# Changing a nanobody's interface with a plant SpoU-type methyltransferase

The starting design was a 115-residue nanobody, modelled against a tRNA/rRNA methyltransferase SpoU type domain-containing protein from a flowering plant (Magnoliopsida). All structures and outcomes here were computed, so each verdict reflects a predicted interface and not a measured affinity.

Target sequence: MEKKVIESTIVVHNIAKRHNVGTMARSATAFGVTEVILVGRRDFNAFGSHGSTSHLCFRHFHSLNDARVYLKDKDFDICGVEITHDSLPVTQHPFTKSTAFLLGNEGTGLSAKECGICDFFVYIPQYGCGTASLNVTVAASIVLHHFGGPGTLRHATLCNYFRIEH

Starting nanobody: QVQLQESGGGLVQAGGSLRLSCAASGSISSHPAMTWYRQAPGKQREWVATMFSTGKLRYASSVEGRFTLSRDNAKNTVYLQMNSLKPEDTAVYYCNLNEYGRQYWGQGTQVTVSS

Computed backbone of the complex, before any changes:
């Protein structure tokens, strides 16, 4: 039996600004994500805003629970991206298998329902002295990058980011 | 501030067992999230297992089924029971406490598994 490929994906549920969803999908493509999961409304206008990439599929679910069932049937962990008292630093690579990342709302973070479908949480360590939060698309790019990790990838497929120039 | 003290490391033959302890002291919340990491020489630090504040447990796939976390709340101590040890488990084991993104680290305890 062939070994299962280690994958990542993004779950989009409560992203207020449509261009953030499109930019996030572009970053996902750059890091080798082939499927983005949309939860709730099907009319996310961001679908059209990333039209320069043809490698990304969108899968829609009406509820967070439906998305969780689908992901768990595929043996994915669901990882929320948020600073909590329980969150683990993404830099320590706390990933054991294929992982779906759930990013919080730009202004309000992850809701209780969103947290309820997550298996665990990561945060992005910030080394500056400020209190600024990262833009959601930047946060997505950083966690996807750490999931794949250059030269230390143990549980995920390498992305071809080294071939993207200038 | 929080201070962590690991203990219980040592030399053991493959197939053997060790129990590591991580005692936390200082100004901590009840039932903090506590994590074990390990680092073999020349390698990056590797996540091993976490006990979340809710009591939920997560293990790296390389140790699942062989390692078990437990807690003694009266002593603010988390234990890592390591069974069926393999030479690849040889590393310095670090205890970590994560409090709202602020990390506290112990000094580490050496585990050496001989073949």
């Amino acid at each position: 039996m062939e070994k299962k490929v280690i994958e990542s994906t993004i779950v989009v549920h409560n992203i207020a600004k449509r261009h953030n969803v499109g930019t996030m999908a572009r970053s996902a493509t750059a890091f080798g994500v082939t499927e983005v999961i949309l939860v709730g409304r099907r009319d996310f206008n961001a679908f059209g805003s990333h039209g320069s990439t043809s490698h990304l599929c969108f899968r829609h679910f009406h509820s967070l629970n439906d998305a969780r069932v689908y992901l768990k049937d595929k043996d994915f962990d669901i990882c929320g991206v948020e600073i909590t008292h329980d969150s683990l630093p993404v830099t320590q690579h706390p990933f054991t298998k294929s992982t779906a990342f759930l990013l919080g709302n730009e202004g309000t973070g992850l809701s209780a329902k969103e947290c309820g479908i997550c298996d665990f949480f990561v945060y992005i360590p910030q080394y500056g002295c400020g209190t600024a939060s990262l833009n959601v698309t930047v946060a997505a790019s950083i966690v996807l990058h750490h999931f794949g990790g250059p030269g230390t990838l143990r549980h995920a497929t390498l992305c071809n980011y080294f071939r993207i120039e200038h | 501030q929080v201070q962590l003290q690991e203990s219980g490391g040592g030399l053991v033959q493959a197939g053997g067992s060790l129990r590591l302890s991580c005692a936390a002291s200082g100004s901590i919340s009840s039932h903090p999230a506590m994590t074990w990491y390990r680092q073999a020489p020349g390698k990056q630090r590797e996540w091993v297992a976490t006990m979340f504040s809710t009591g939920k447990l997560r293990y790296a796939s390389s140790v699942e089924g062989r390692f078990t976390l437990s807690r003694d709340n009266a002593k603010n101590t988390v234990y890592l029971q390591m069974n069926s040890l393999k030479p690849e488990d040889t590393a310095v084991y670090y205890c970590n406490l994560n409090e709202y993104g602020r990390q506290y680290w112990g000094q580490g305890t050496q585990v050496t598994v001989s073949s």

Residues are numbered sequentially along each chain, without an antibody numbering scheme.

The nanobody sat mostly on target loops. Its CDR1 residue Ala33 rested against target Asp86. In CDR2, Phe52 lay against target Asp86 and Leu88, Ser53 hydrogen-bonded to His85 and Asp86, and Lys56 to the backbone of Asp119. Binder Arg58 formed a salt bridge with target Asp77 and leaned on Phe120.

In CDR3, Asn98 hydrogen-bonded to the backbone of target Ser87, Tyr100 covered Thr84 and His85, and the Gly101 backbone bonded to Tyr123. From the framework, Tyr37 met target Gln92, and Trp47 met Pro94 and Thr96.

Each mutant was compared with the parent sequence, meaning the best design up to that point.

## Mutant 1: T54H and Q103I

Together, T54H and Q103I were predicted to hurt binding. Binder Thr54 had only grazed target Asp86, as Gln103 had Pro89 and Tyr123. The mutant could not be placed reliably, and such light contacts did not explain the loss.

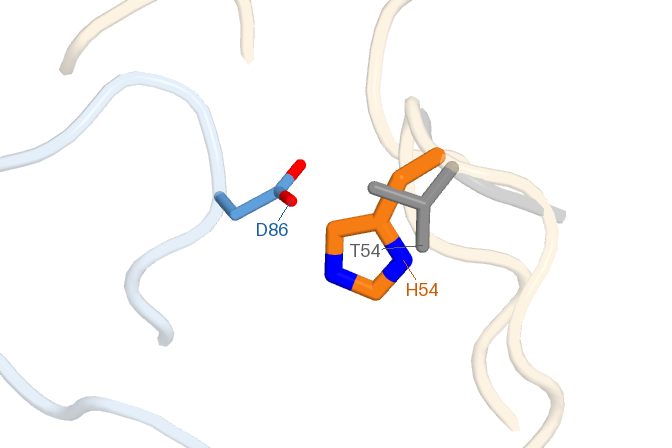
T54H near target Asp86, overlaid on the parent's pose, with the old side chain gray, the new one orange and target residues blue. In every panel, a dashed line is a polar contact in that particular model; the description keeps to bonds found in a majority of the models.

## Mutant 2: F52L and S53T

The mutant carrying F52L and S53T was predicted to bind worse, and its pose was uncertain. Leucine removed the aromatic ring beside target Leu88, while threonine added a methyl group near His85 and Asp86. Either change could have been responsible.

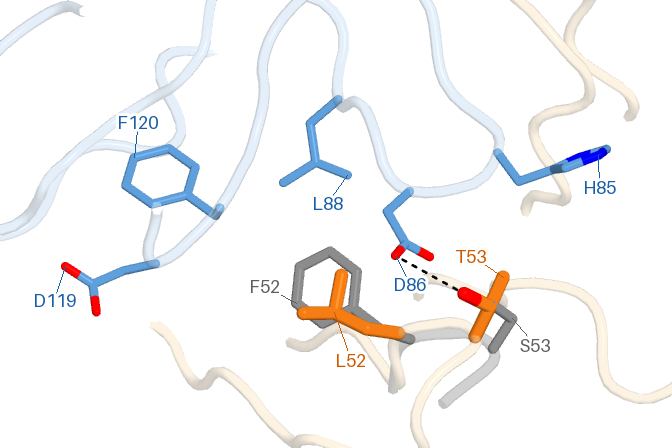
F52L and S53T with target His85, Asp86, Leu88, Asp119 and Phe120.

## Mutant 3: A33T and Y100R

Combining A33T with Y100R was predicted to be deleterious. No dependable pose emerged. Threonine may have crowded target Asp86, or flexible arginine may have been a poor substitute for a flat ring against Thr84 and His85.

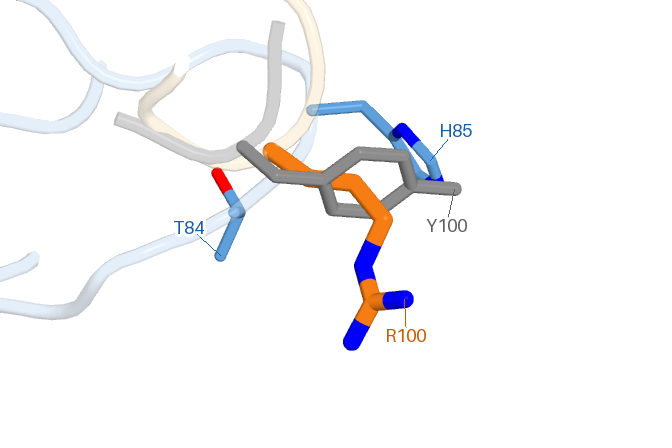
Y100R beside target Thr84 and His85.

## Mutant 4: T50Y and R58L

With T50Y and R58L, the nanobody was predicted to bind far worse. Leucine could not reproduce arginine's salt bridge to target Asp77, and tyrosine added bulk where Thr50 had just brushed target Leu88. Both were plausible causes, but the new contacts were uncertain.

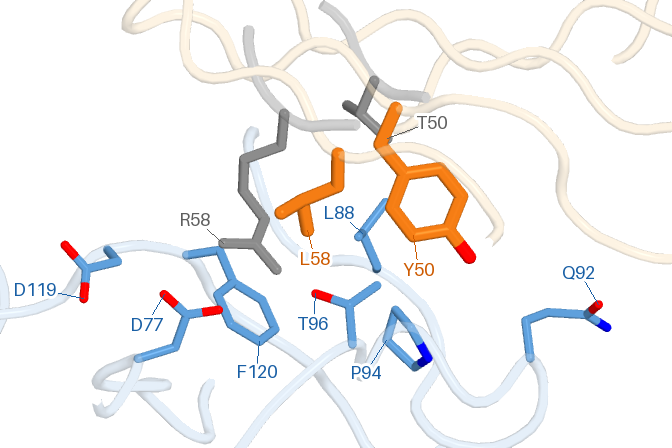
T50Y and R58L among target residues including Asp77, Leu88 and Phe120.

## Mutant 5: F52R

F52R was expected to hurt binding. It replaced the ring lying against target Asp86 and Leu88 with a flexible, positively charged chain. Although the aspartate offered a possible partner, the model settled on no convincing arrangement. The starting design remained the parent sequence.

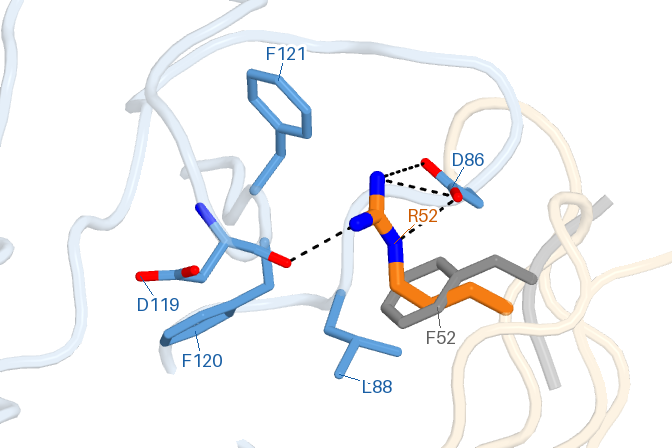
F52R with target Asp86, Leu88, Asp119, Phe120 and Phe121.

## Mutant 6: T54N and Y100W

T54N with Y100W was predicted to be beneficial, and both changes were carried forward. Like tyrosine, binder Trp100 covered target Thr84 and His85, and it gained a backbone-to-backbone hydrogen bond with His85. Binder Asn54 made no lasting contact, and Asn98 lost its bond to target Ser87. The broader ring may have seated CDR3 better, but the pairing prevented crediting either change alone.

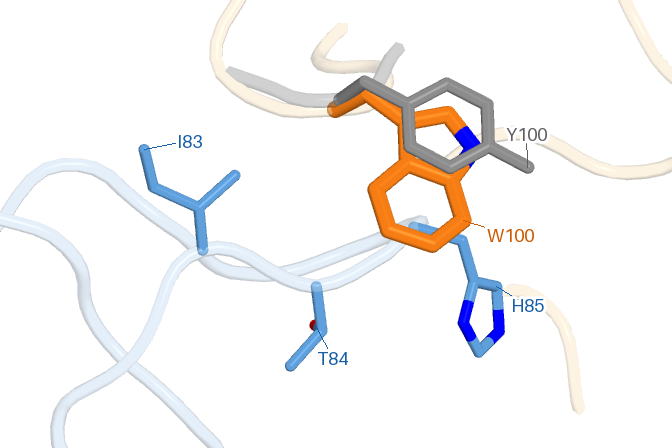
Y100W beside target Ile83, Thr84 and His85.

## Mutant 7: S53H

The S53H mutant was predicted to bind worse than the new parent sequence. Histidine still touched target His85 and Asp86 and kept the hydrogen bonds to Asp86, but lost the one to His85. Serine's small hydroxyl probably suited the spacing of these neighbours better than a ring did.

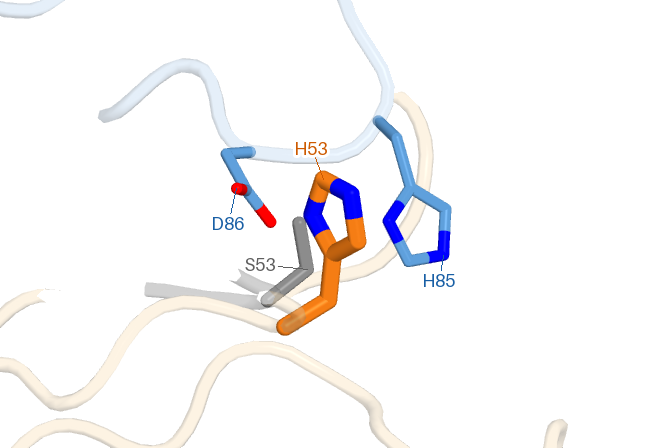
S53H beside target His85 and Asp86.

## Mutant 8: N98L

N98L was predicted to be deleterious, and left the binding pose in doubt. In the parent sequence, Asn98 now hydrogen-bonded to target Tyr123. Leucine is similar in size but has no polar side-chain atoms, which suggested that the amide mattered.

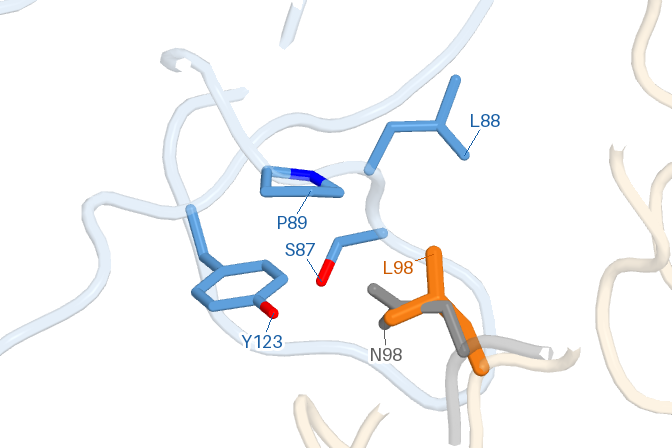
N98L with target Ser87, Leu88, Pro89 and Tyr123.

## Mutant 9: R58S

R58S was expected to hurt binding severely. Binder Arg58 had paired with target Asp77, hydrogen-bonded to the Pro94 backbone and rested on Phe120. Serine has neither the charge nor the reach for that role, and no reliable pose was found. This single change suggested that losing arginine could also account for much of mutant 4's decline.

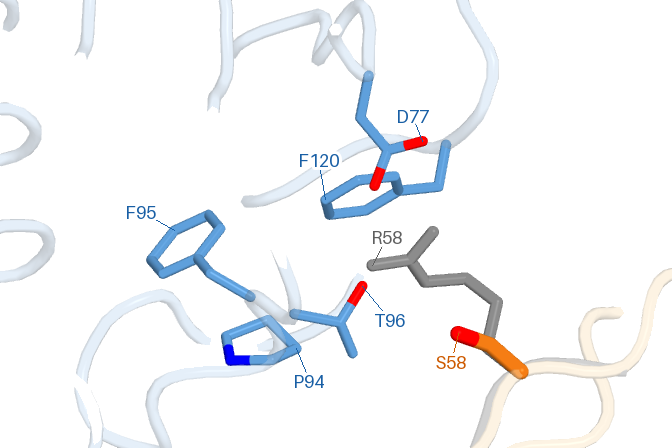
R58S overlaid on the parent's pose, with target Asp77, Pro94, Phe95, Thr96 and Phe120.

## Mutant 10: S53E

With S53E, the nanobody was predicted to bind far worse. Its placement was unresolved, but glutamate put a longer, negative side chain where serine had bonded to target His85 and Asp86. Crowding and repulsion from the aspartate were both likely.

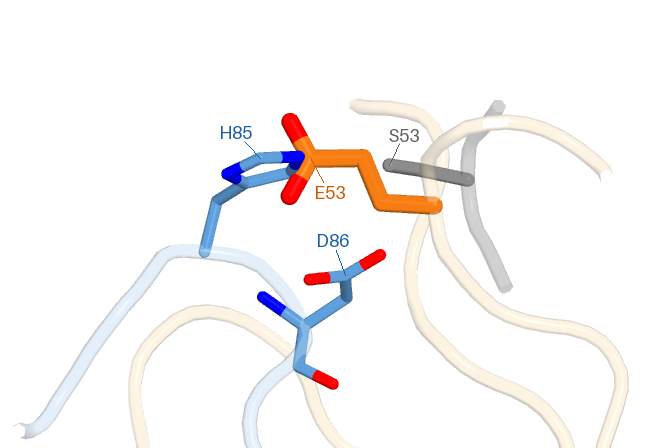
S53E overlaid on the parent's pose, beside target His85 and Asp86.

## Mutant 11: F52W

F52W was predicted to hurt binding. Binder Phe52 had been nestled against target Asp86, Leu88 and Phe120. The larger indole may not have fitted that space, though the modelled complex was too uncertain to show it.

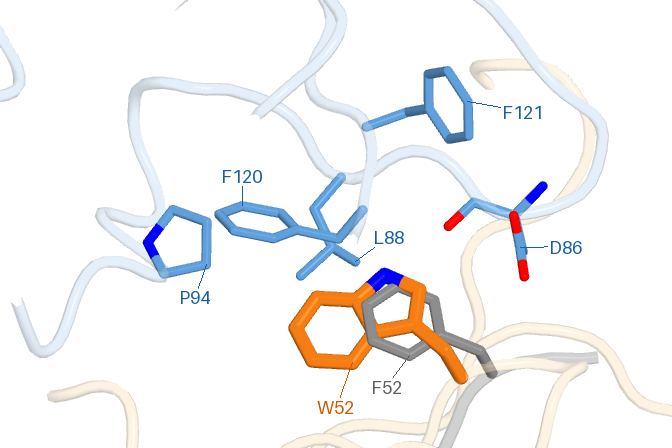
F52W with target Asp86, Leu88, Pro94, Phe120 and Phe121.

## Mutant 12: F52R

F52R, now alongside Asn54 and Trp100, was expected to help and entered the parent sequence. Arginine gave up contact with target Leu88 but formed a salt bridge with Asp86, hydrogen-bonded to the Asp119 backbone and lay against Phe120 and Phe121. These gains apparently outweighed the loss of a salt bridge between binder Lys56 and target Asp119.

The same change had been unfavorable in mutant 5, so its predicted effect depended on the surrounding sequence.

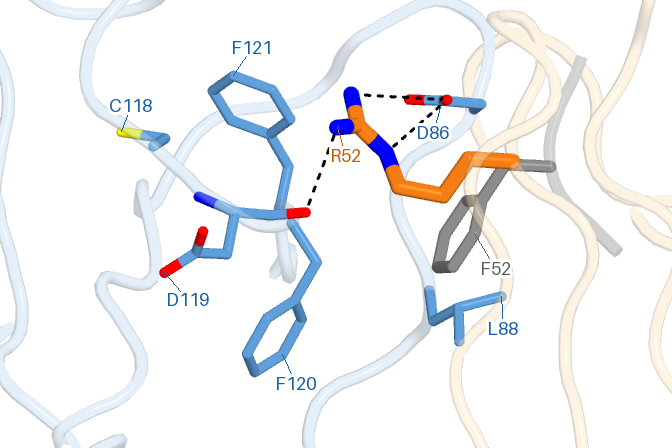
F52R among target residues including Asp86, Asp119, Phe120 and Phe121.

## Mutant 13: T50I and S53W

The pair T50I and S53W was predicted to be strongly deleterious, and gave no trustworthy pose. Tryptophan replaced the hydroxyl beside target His85 and Asp86 with a bulky ring, a likely problem given mutants 7 and 10. Isoleucine may also have disturbed the fit that binder Thr50 had against target Leu88.

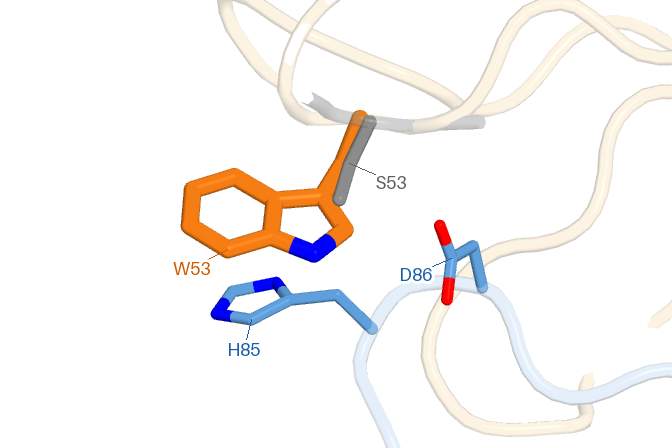
S53W beside target His85 and Asp86.

## Mutant 14: P32G

The P32G mutant was predicted to bind better and became the parent sequence. Binder Pro32 had made no consistent contact, and Gly32 only skimmed target His85 and Asp86, while binder Gln103 stopped resting on target Pro89. The contacts did not explain the gain. Exchanging rigid proline for flexible glycine may have let CDR1 settle more comfortably.

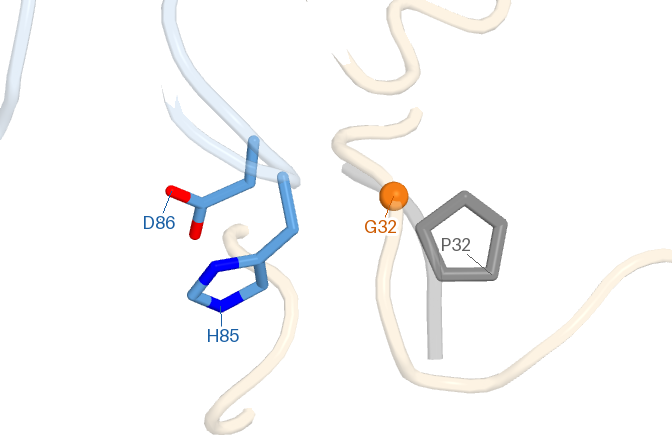
P32G near target His85 and Asp86.

## Mutant 15: R52H

R52H was predicted to be neutral and was not kept. Histidine leaned on target Leu88, giving up arginine's interactions with Asp86, Asp119 and Phe120. In this background, the salt bridge therefore appeared dispensable.

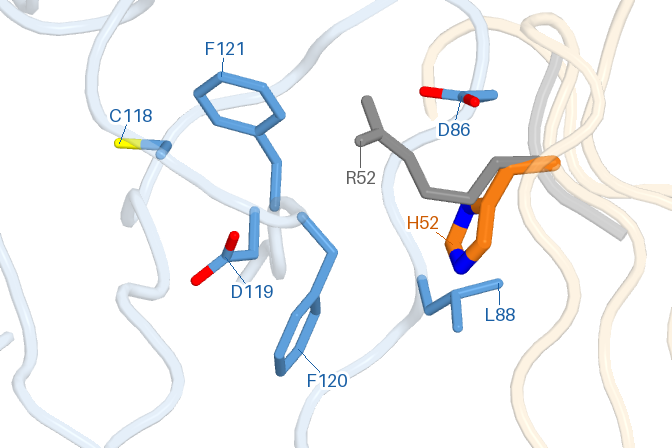
R52H among target residues including Asp86, Leu88, Asp119 and Phe120.

## Mutant 16: R52F

The reversion R52F was expected to make little difference, and arginine stayed. Phenylalanine again lay against target Asp86, Leu88 and Phe120, while binder Ser53 lost its packing against Asp86. With Gly32 present, aromatic contact seemed a fair exchange for arginine's polar bonds.

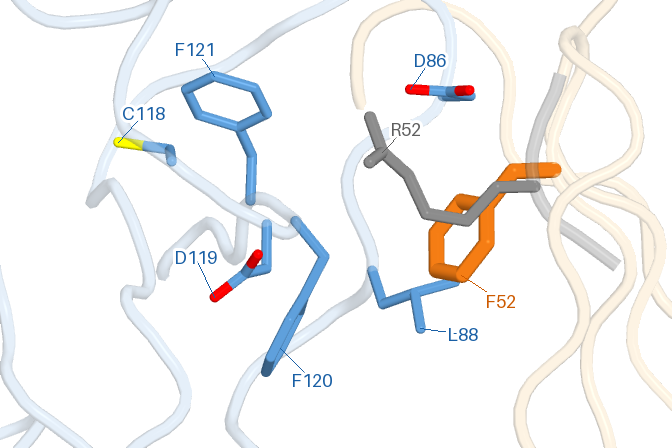
R52F among target residues including Asp86, Leu88, Asp119 and Phe120.

## Mutant 17: S53T

The S53T mutant was predicted to bind about as well as the parent sequence, which kept serine. Threonine preserved the hydrogen bonds to target His85 and Asp86, consistent with a preference for a small hydroxyl side chain. This cast suspicion on F52L in mutant 2, although the background had since changed.

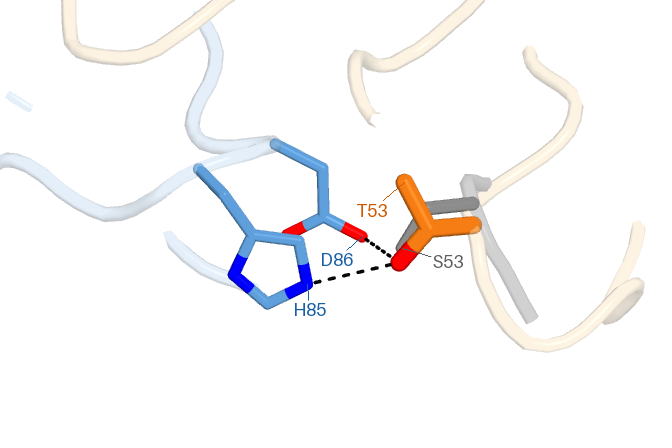
S53T beside target His85 and Asp86.

## Mutant 18: W100Y

The reversion W100Y was predicted to be neutral, and tryptophan was retained. Tyrosine still covered target Thr84 and His85 and kept the backbone bond to His85, losing the one to Thr84. Either ring seemed sufficient here, a further reason not to credit tryptophan alone for mutant 6.

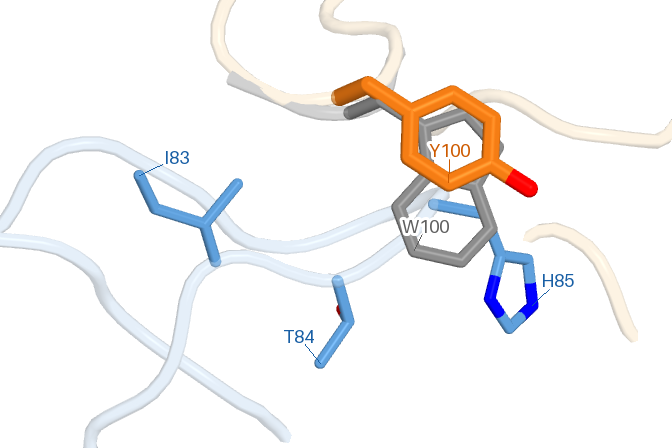
W100Y beside target Ile83, Thr84 and His85.

## The final design: P32G, F52R, T54N and Y100W

The best design was mutant 14, which was predicted to bind far better than the start. Its interface was modelled with moderate confidence, and again included the salt bridge from binder Lys56 to target Asp119.

Final sequence: QVQLQESGGGLVQAGGSLRLSCAASGSISSHGAMTWYRQAPGKQREWVATMRSNGKLRYASSVEGRFTLSRDNAKNTVYLQMNSLKPEDTAVYYCNLNEWGRQYWGQGTQVTVSS

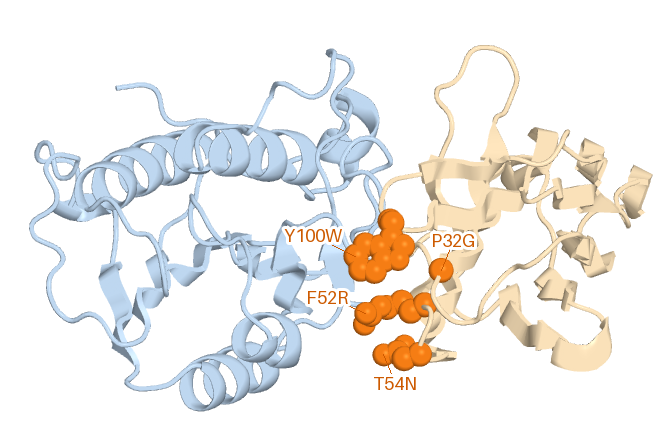
The final complex, with the target pale blue, the binder pale orange and the changes P32G, F52R, T54N and Y100W as orange spheres.

## What this target wants from a binder

The predictions most clearly favored arginine at binder position 58, reaching target Asp77, and serine or threonine at 53, bonding to target His85 and Asp86. They also favored tyrosine or tryptophan at 100 against target Thr84 and His85, polar asparagine at 98 near target Tyr123, and glycine over proline at 32. Binder Tyr37, Trp47, Lys56 and Gly101 supplied further contacts but were never varied.

Binder position 52 depended on context, with arginine, histidine and phenylalanine faring alike in the final background and tryptophan doing poorly in an earlier one. Above all, the predictions argued against replacing Arg58 with a shorter, uncharged residue and against putting a bulky or acidic side chain at 53.